# Substitutions in a minibinder against ribose-5-phosphate isomerase

The target was ribose-5-phosphate isomerase, and the binder was a 75-residue miniprotein.

Target sequence: MEQAKQTAAYNAIDTYIKDNDIVGIGSGSTIVYAVERLGQRVKEENLNVVCVPTSFQSRQLIIKNSLKLGDLETHPNLDCVIDGADEVDSDFNLIKGGGGCLLQEKIIASCTKNFIVVADIRKDSVRLGEKYKKVPIEVLPMAYVPVMKKIEDNFGGKIKLRMAVSIVGPVVTENGNFILDWHFPDNIRDWSLTNKQLLLIPGLIETGLFINMVSTVIFGQPNGYFEVRSTK

Starting binder sequence: MAKDWDDSLELLKKGKGGKNSFIMPAPPPPTDDNFPSALRFYAKALKRATNEEQKEFVLRVRDNYLRRYRYLRRR

All structures and binding effects described here were computed, and none was measured.

## 1. Positions 51, 53 and 54

The first variant changed binder Asn51 to Ser, Glu53 to Gly and Gln54 to Ile. Only Glu53, in the third helix, had made a steady contact, lying against target Lys232.

This variant was a better predicted binder than the start and became the best design so far. Ile54 rested on target Val228, Gly53 formed a backbone hydrogen bond with Lys232, and Ser51 grazed that lysine. Nonpolar packing and a closer backbone approach may both have helped, though their effects were not separated.

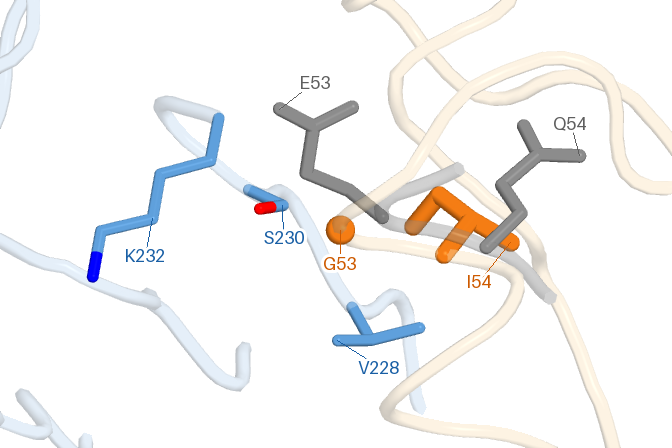
Glu53 to Gly and Gln54 to Ile near target Val228, Ser230 and Lys232, with the old binder laid onto the new pose (old side chains gray, new orange, target residues blue). The close-ups each come from a single predicted structure, whose polar contacts are dashed; the text goes by what most predictions agree on, which may be fewer bonds.

## 2. Positions 1 and 23

Next came Met1 to Gln and Ile23 to Leu. Met1 had brushed target Asn223 and Gly224, while Ile23, in the binder's strand, lay against Tyr225 and Glu227.

The ranking hardly moved, and neither substitution was kept. Gln1 had no lasting contact, while Leu23 retained both neighbours and added Phe226. Either aliphatic side chain seemed able to cover this surface.

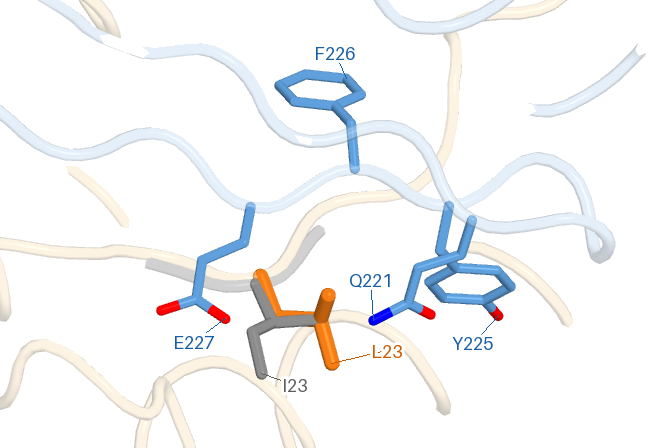
Ile23 to Leu beside target Tyr225, Phe226 and Glu227.

## 3. Position 52

Binder Glu52, a helical residue in marginal contact with target Lys232, was changed to Phe.

The variant ranked about the same and was set aside. The ring settled against Lys232, but covering a flexible terminal lysine was probably worth little.

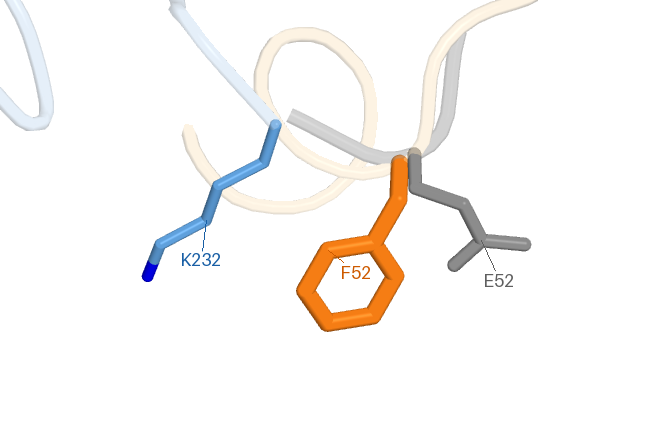
Glu52 to Phe beside target Lys232.

## 4. Positions 16, 61 and 71

This variant combined Lys16 to Gln, Val61 to His and Tyr71 to Arg. Loop residue Lys16 had formed a salt bridge with target Asp124 and a backbone hydrogen bond to Glu227, but lay against the like-charged Arg229. In the third helix, Val61 touched target Thr15 and Tyr71 hydrogen-bonded to the backbone of Glu44.

The result was a far better predicted binder, and all three were carried forward. Gln16 made no steady contact, His61 hydrogen-bonded to target Asn11, and Arg71 formed a salt bridge with Glu45. Relieved repulsion and the new polar pairings were all plausible contributors.

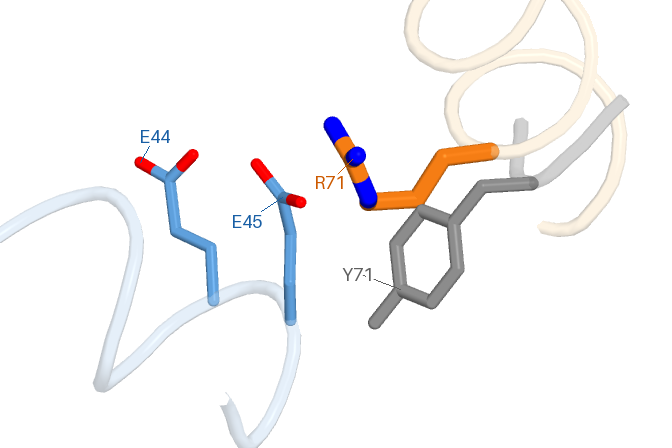
Tyr71 to Arg near target Glu44 and Glu45.

## 5. Position 57

Phe57 to Met altered a residue of the binder's third helix that had bridged target Thr15 and Tyr16, in a helix, and Phe226 and Val228, in a strand.

It ranked worse, so Phe57 stayed. Methionine reached only the two strand residues, and the hydrogen bond from binder His61 to target Asn11 disappeared. The broad ring probably filled the space between helix and strand as a slender chain could not.

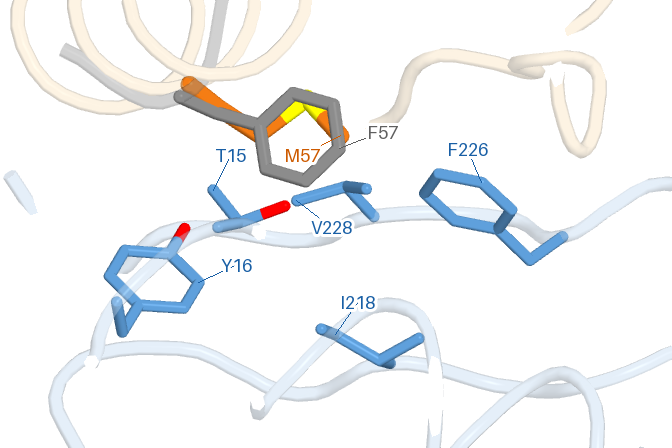
Phe57 to Met among target Thr15, Tyr16, Phe226 and Val228.

## 6. Position 60

One helical turn along, binder Arg60 was changed to Met. The arginine had rested on target Thr15 and Tyr16, with its charge close to Lys18.

Met60 gave a better predicted binder and was adopted. It preserved both packing contacts, so the likely benefit was the removal of a positive charge from beside the lysine.

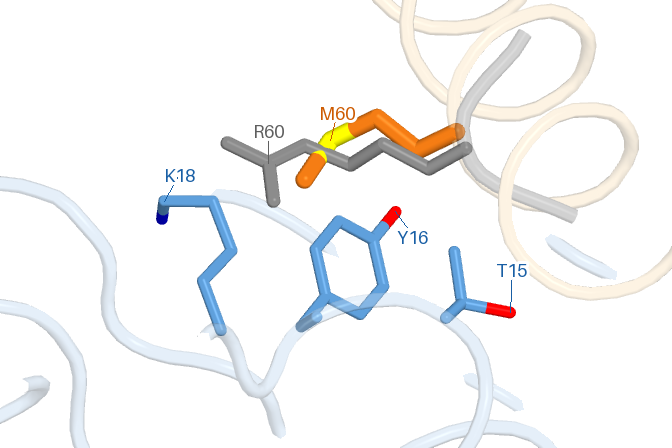
Arg60 to Met near target Thr15, Tyr16 and Lys18.

## 7. Positions 24 and 53

Met24 to Gly was paired with Gly53 to Leu. Binder Met24 had met target Phe226 through both its side chain and a backbone hydrogen bond, and Gly53 had bonded to the backbone of Lys232.

The pair ranked far worse and was discarded. No reliable binding arrangement was predicted, leaving no contacts to interpret. Glycine may have loosened the strand, leucine may have crowded the target's terminus, or both.

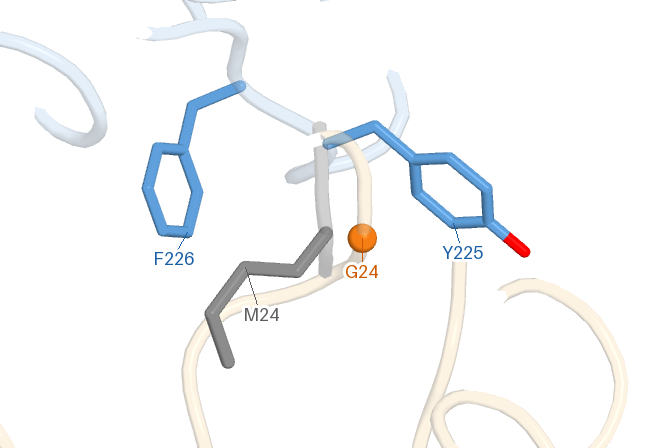
Met24 to Gly near target Tyr225 and Phe226.

## 8. Position 22

In the binder's strand, Phe22, which shared a backbone hydrogen bond with target Val228, was changed to Ile.

This was a poorer predicted binder and was not retained. Ile22 kept the bond and added side-chain contact with Val228, so the contacts did not explain the decline.

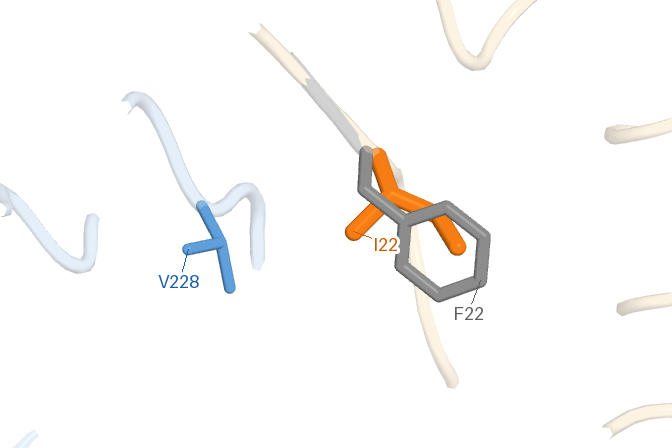
Phe22 to Ile beside target Val228.

## 9. Positions 3 and 26

Two binder loop residues were changed, Lys3 to Val and Ala26 to Asn. Lys3 had no regular partner, and Ala26 made a backbone hydrogen bond with target Gly224.

The variant ranked better and replaced the best design so far. Val3 lay against target Gly224 and Tyr225. Asn26 kept the backbone bond, touched Thr7 and hydrogen-bonded to Asn11. Either substitution could have helped by securing this end of the paired strands.

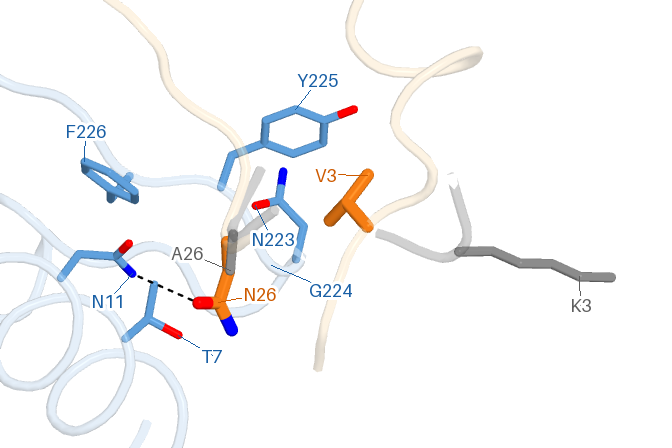
Ala26 to Asn and Lys3 to Val near target Thr7, Asn11, Gly224 and Tyr225.

## 10. Positions 3, 54 and 56

The substitutions here were Val3 to Ala, Ile54 to Met and Glu56 to Pro. Val3 had covered target Gly224 and Tyr225, Ile54 by now spanned Val228, Arg229 and Ser230, and Glu56 skimmed Lys232.

A poorer predicted binder resulted, and all three were dropped. Met54 kept the same neighbours, but Ala3 reached only Tyr225, Pro56 made no steady contact, and binder Phe57 lost touch with target Ile218. Proline, which lacks a backbone amide hydrogen, may have disturbed the third helix, though it was not tested alone.

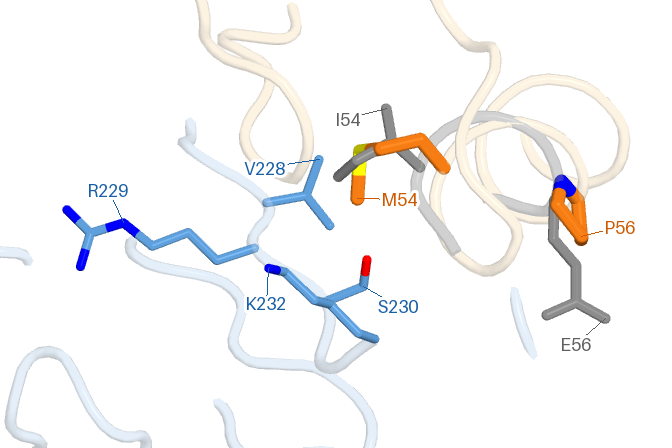
Ile54 to Met and Glu56 to Pro near target Val228, Arg229, Ser230 and Lys232.

## 11. Position 22

Phe22 to Ile was tried again, now with Val3 and Asn26 in the binder. As before, Phe22 had bonded to the backbone of target Val228.

This time the ranking was essentially unchanged, and Phe22 remained. Ile22 again kept the bond and touched Val228, while a few contacts elsewhere lapsed, including that of binder Ser21 with target Glu227. The extra packing had brought no predicted benefit in either background.

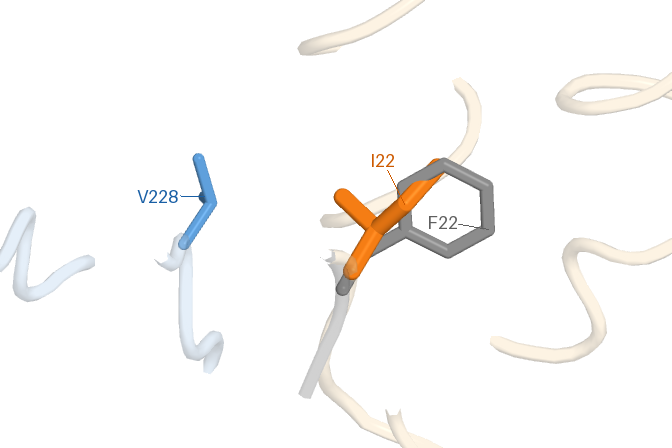
Phe22 to Ile next to target Val228.

## 12. Position 54

Binder Ile54, seated against target Val228, Arg229 and Ser230, was changed to Tyr.

The variant was a far poorer predicted binder and was rejected. Tyr54 touched Val228 and hydrogen-bonded to its backbone, but lost Arg229 and Ser230. The large, rigid ring apparently fitted this site much less well than compact isoleucine.

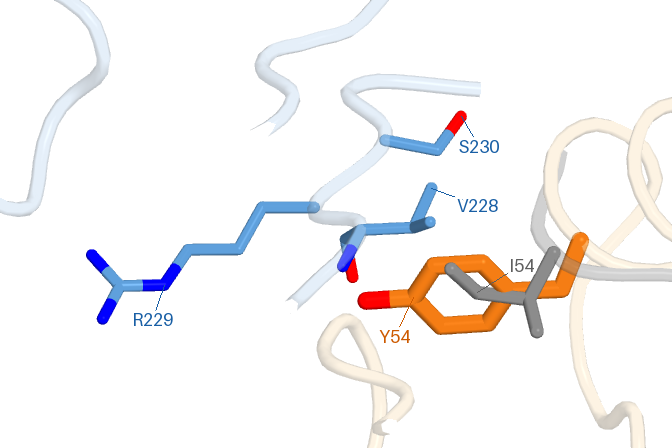
Ile54 to Tyr along target Val228, Arg229 and Ser230.

## 13. Positions 23, 51 and 54

Ile23 to Gly, Ser51 to Val and Ile54 to Glu were made together. Ile23 had covered target Tyr225 and Glu227, Ser51 had lightly touched Ser230 and Lys232, and Ile54 had spanned Val228 to Ser230.

The combination ranked far worse, yielded no dependable model of the complex, and was abandoned. Removing a strand side chain and placing a charge against Val228 were both plausible causes.

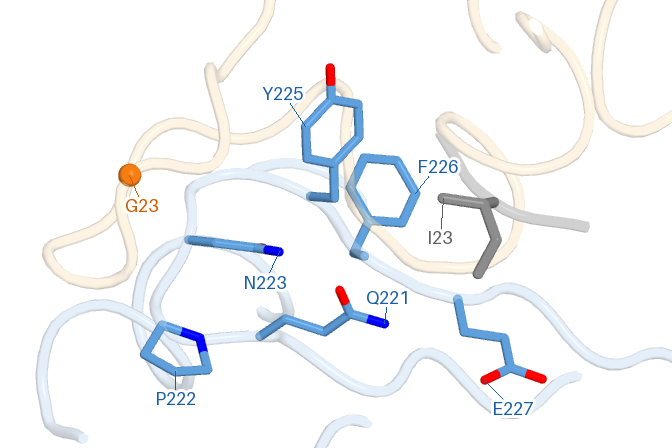
Ile23 to Gly near target Tyr225, Phe226 and Glu227, with the variant laid onto the earlier design's pose.

## 14. Positions 1 and 20

This variant carried Met1 to Gly and Asn20 to Leu. Met1 had leaned on target Gln3, and Asn20, just before the binder's strand, shared a backbone hydrogen bond with Ser230.

It ranked worse and went no further. Gly1 had no stable contact, and Leu20 lost the bond, only grazing Val228 and Arg229. Asparagine readily adopts turn conformations that leucine disfavours, which may have mattered, although Gly1 could also have contributed.

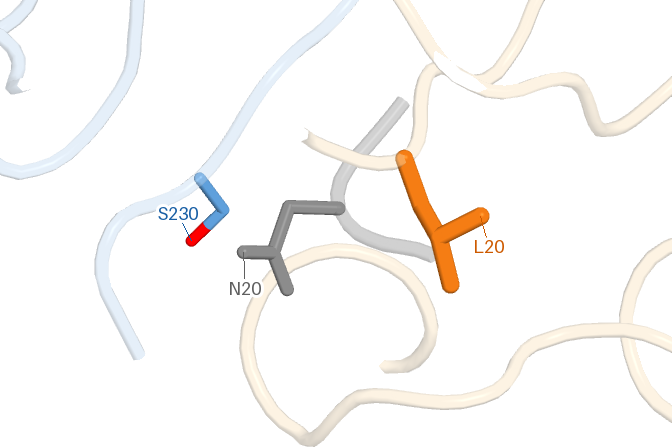
Asn20 to Leu near target Ser230.

## 15. Positions 8 and 11

In the binder's first helix, Ser8 to Ala was combined with Leu11 to Arg. Ser8 had hydrogen-bonded to target Tyr225, and Leu11 had rested against it.

The best design so far gave way to this variant, a better predicted binder. Ala8 only brushed Tyr225, while Arg11 maintained the packing. The contacts offered no clear explanation, though alanine favours helices and arginine can stack on aromatic rings.

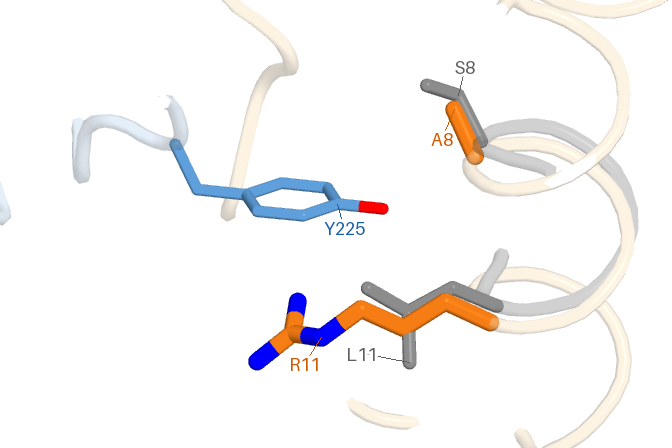
Leu11 to Arg and Ser8 to Ala around target Tyr225.

## 16. Positions 7, 46 and 68

Each binder helix received a substitution: Asp7 to Lys, Leu46 to Ile and Arg68 to Lys. Asp7 had skimmed target Tyr225, Leu46 had no steady target partner, and Arg68 sat near the like-charged Arg37.

The variant ranked no differently to speak of, and none was kept. The contacts were also unchanged, and Lys68 presumably preserved any repulsion from Arg37.

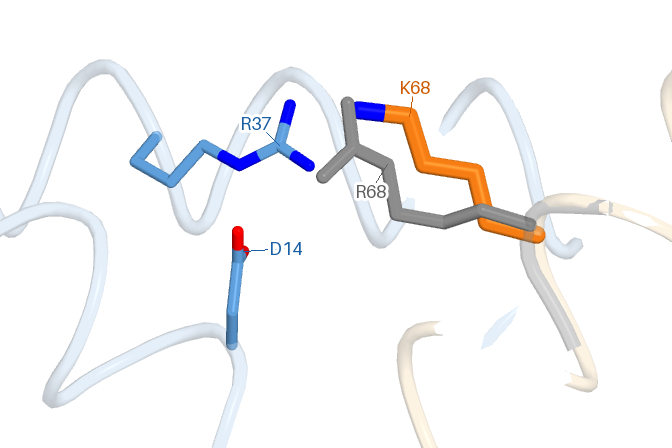
Arg68 to Lys near target Asp14 and Arg37.

## 17. Positions 7 and 52

Asp7 to Lys was then paired with Glu52 to Asp. The original binder residues had made only glancing contact with target Tyr225 and Lys232, respectively.

Neither a better nor a poorer predicted binder emerged, and the design stood. Both contacts stayed marginal, consistent with peripheral positions that tolerated varied side chains.

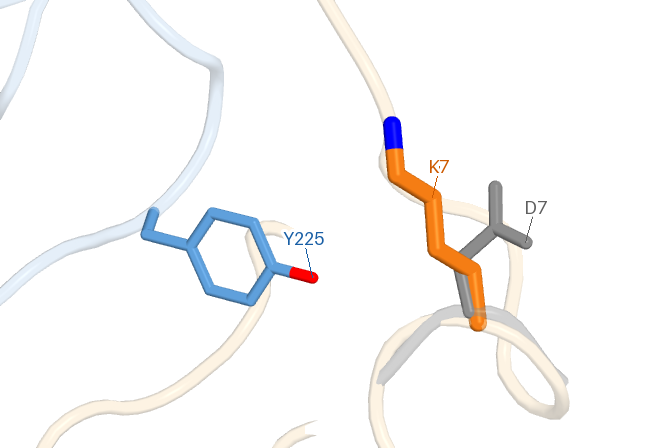
Asp7 to Lys beside target Tyr225.

## 18. Positions 24, 52 and 53

Met24 to Trp was combined with Glu52 to Met and Gly53 to Ala. Met24 had paired with and lain against target Phe226, Glu52 had brushed Lys232, and Gly53 had bonded to that lysine's backbone.

The variant ranked far worse and was not taken up. Trp24 kept its contacts and added Val228, and Met52 remained peripheral. Ala53 lost the backbone bond, and binder Phe57 lost target Ile218. Even a methyl group may have been too much at position 53, or tryptophan may have crowded Phe57. Both variants that replaced Gly53 also replaced Met24, so the cause remained unresolved.

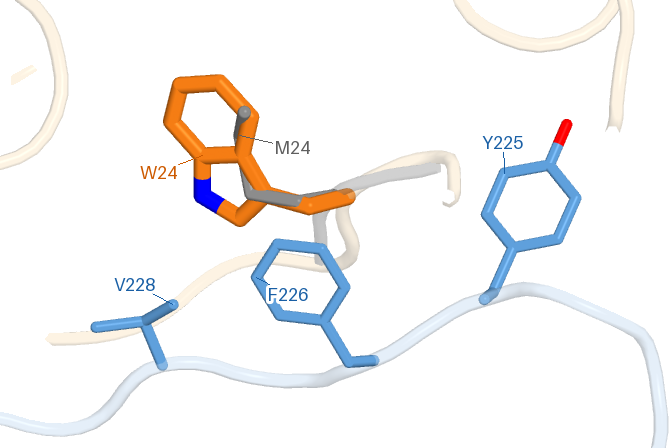
Met24 to Trp near target Tyr225, Phe226 and Val228.

## The final design and the target's preferences

The best design overall was variant 15, which accumulated the substitutions of variants 1, 4, 6, 9 and 15. It was a far better predicted binder than the start, with a confidently modelled interface.

Final binder sequence: MAVDWDDALERLKKGQGGKNSFIMPNPPPPTDDNFPSALRFYAKALKRATSEGIKEFVLMHRDNYLRRYRRLRRR

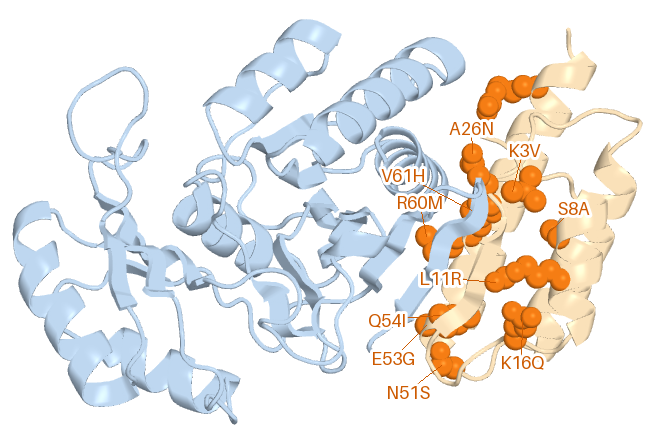
The final complex, with the target pale blue, the binder pale orange and side chains differing from the start as orange spheres.

The predictions favoured a binder whose residues 20, 22, 24 and 26 paired through their backbones with target Ser230, Val228, Phe226 and Gly224. Along this stretch they supported Asn20, Phe22, Ile or Leu at 23, Met24 and Asn26, with Val3 and Arg11 covering target Tyr225.

In the third helix, the clearest preferences were compact, nonpolar Ile54 against target Val228, aromatic Phe57 between the target's helix and strand, and uncharged Met60 near Lys18. Gly53 beside target Lys232, His61 facing Asn11, Arg71 facing Glu45 and neutral Gln16 were favoured only in combination with other substitutions.

The predictions argued against tyrosine at 54, methionine at 57 and a positive charge at 60. Less certainly, they disfavoured glycine in the strand, tryptophan at 24, any side chain at 53, glutamate at 54 and proline at 56.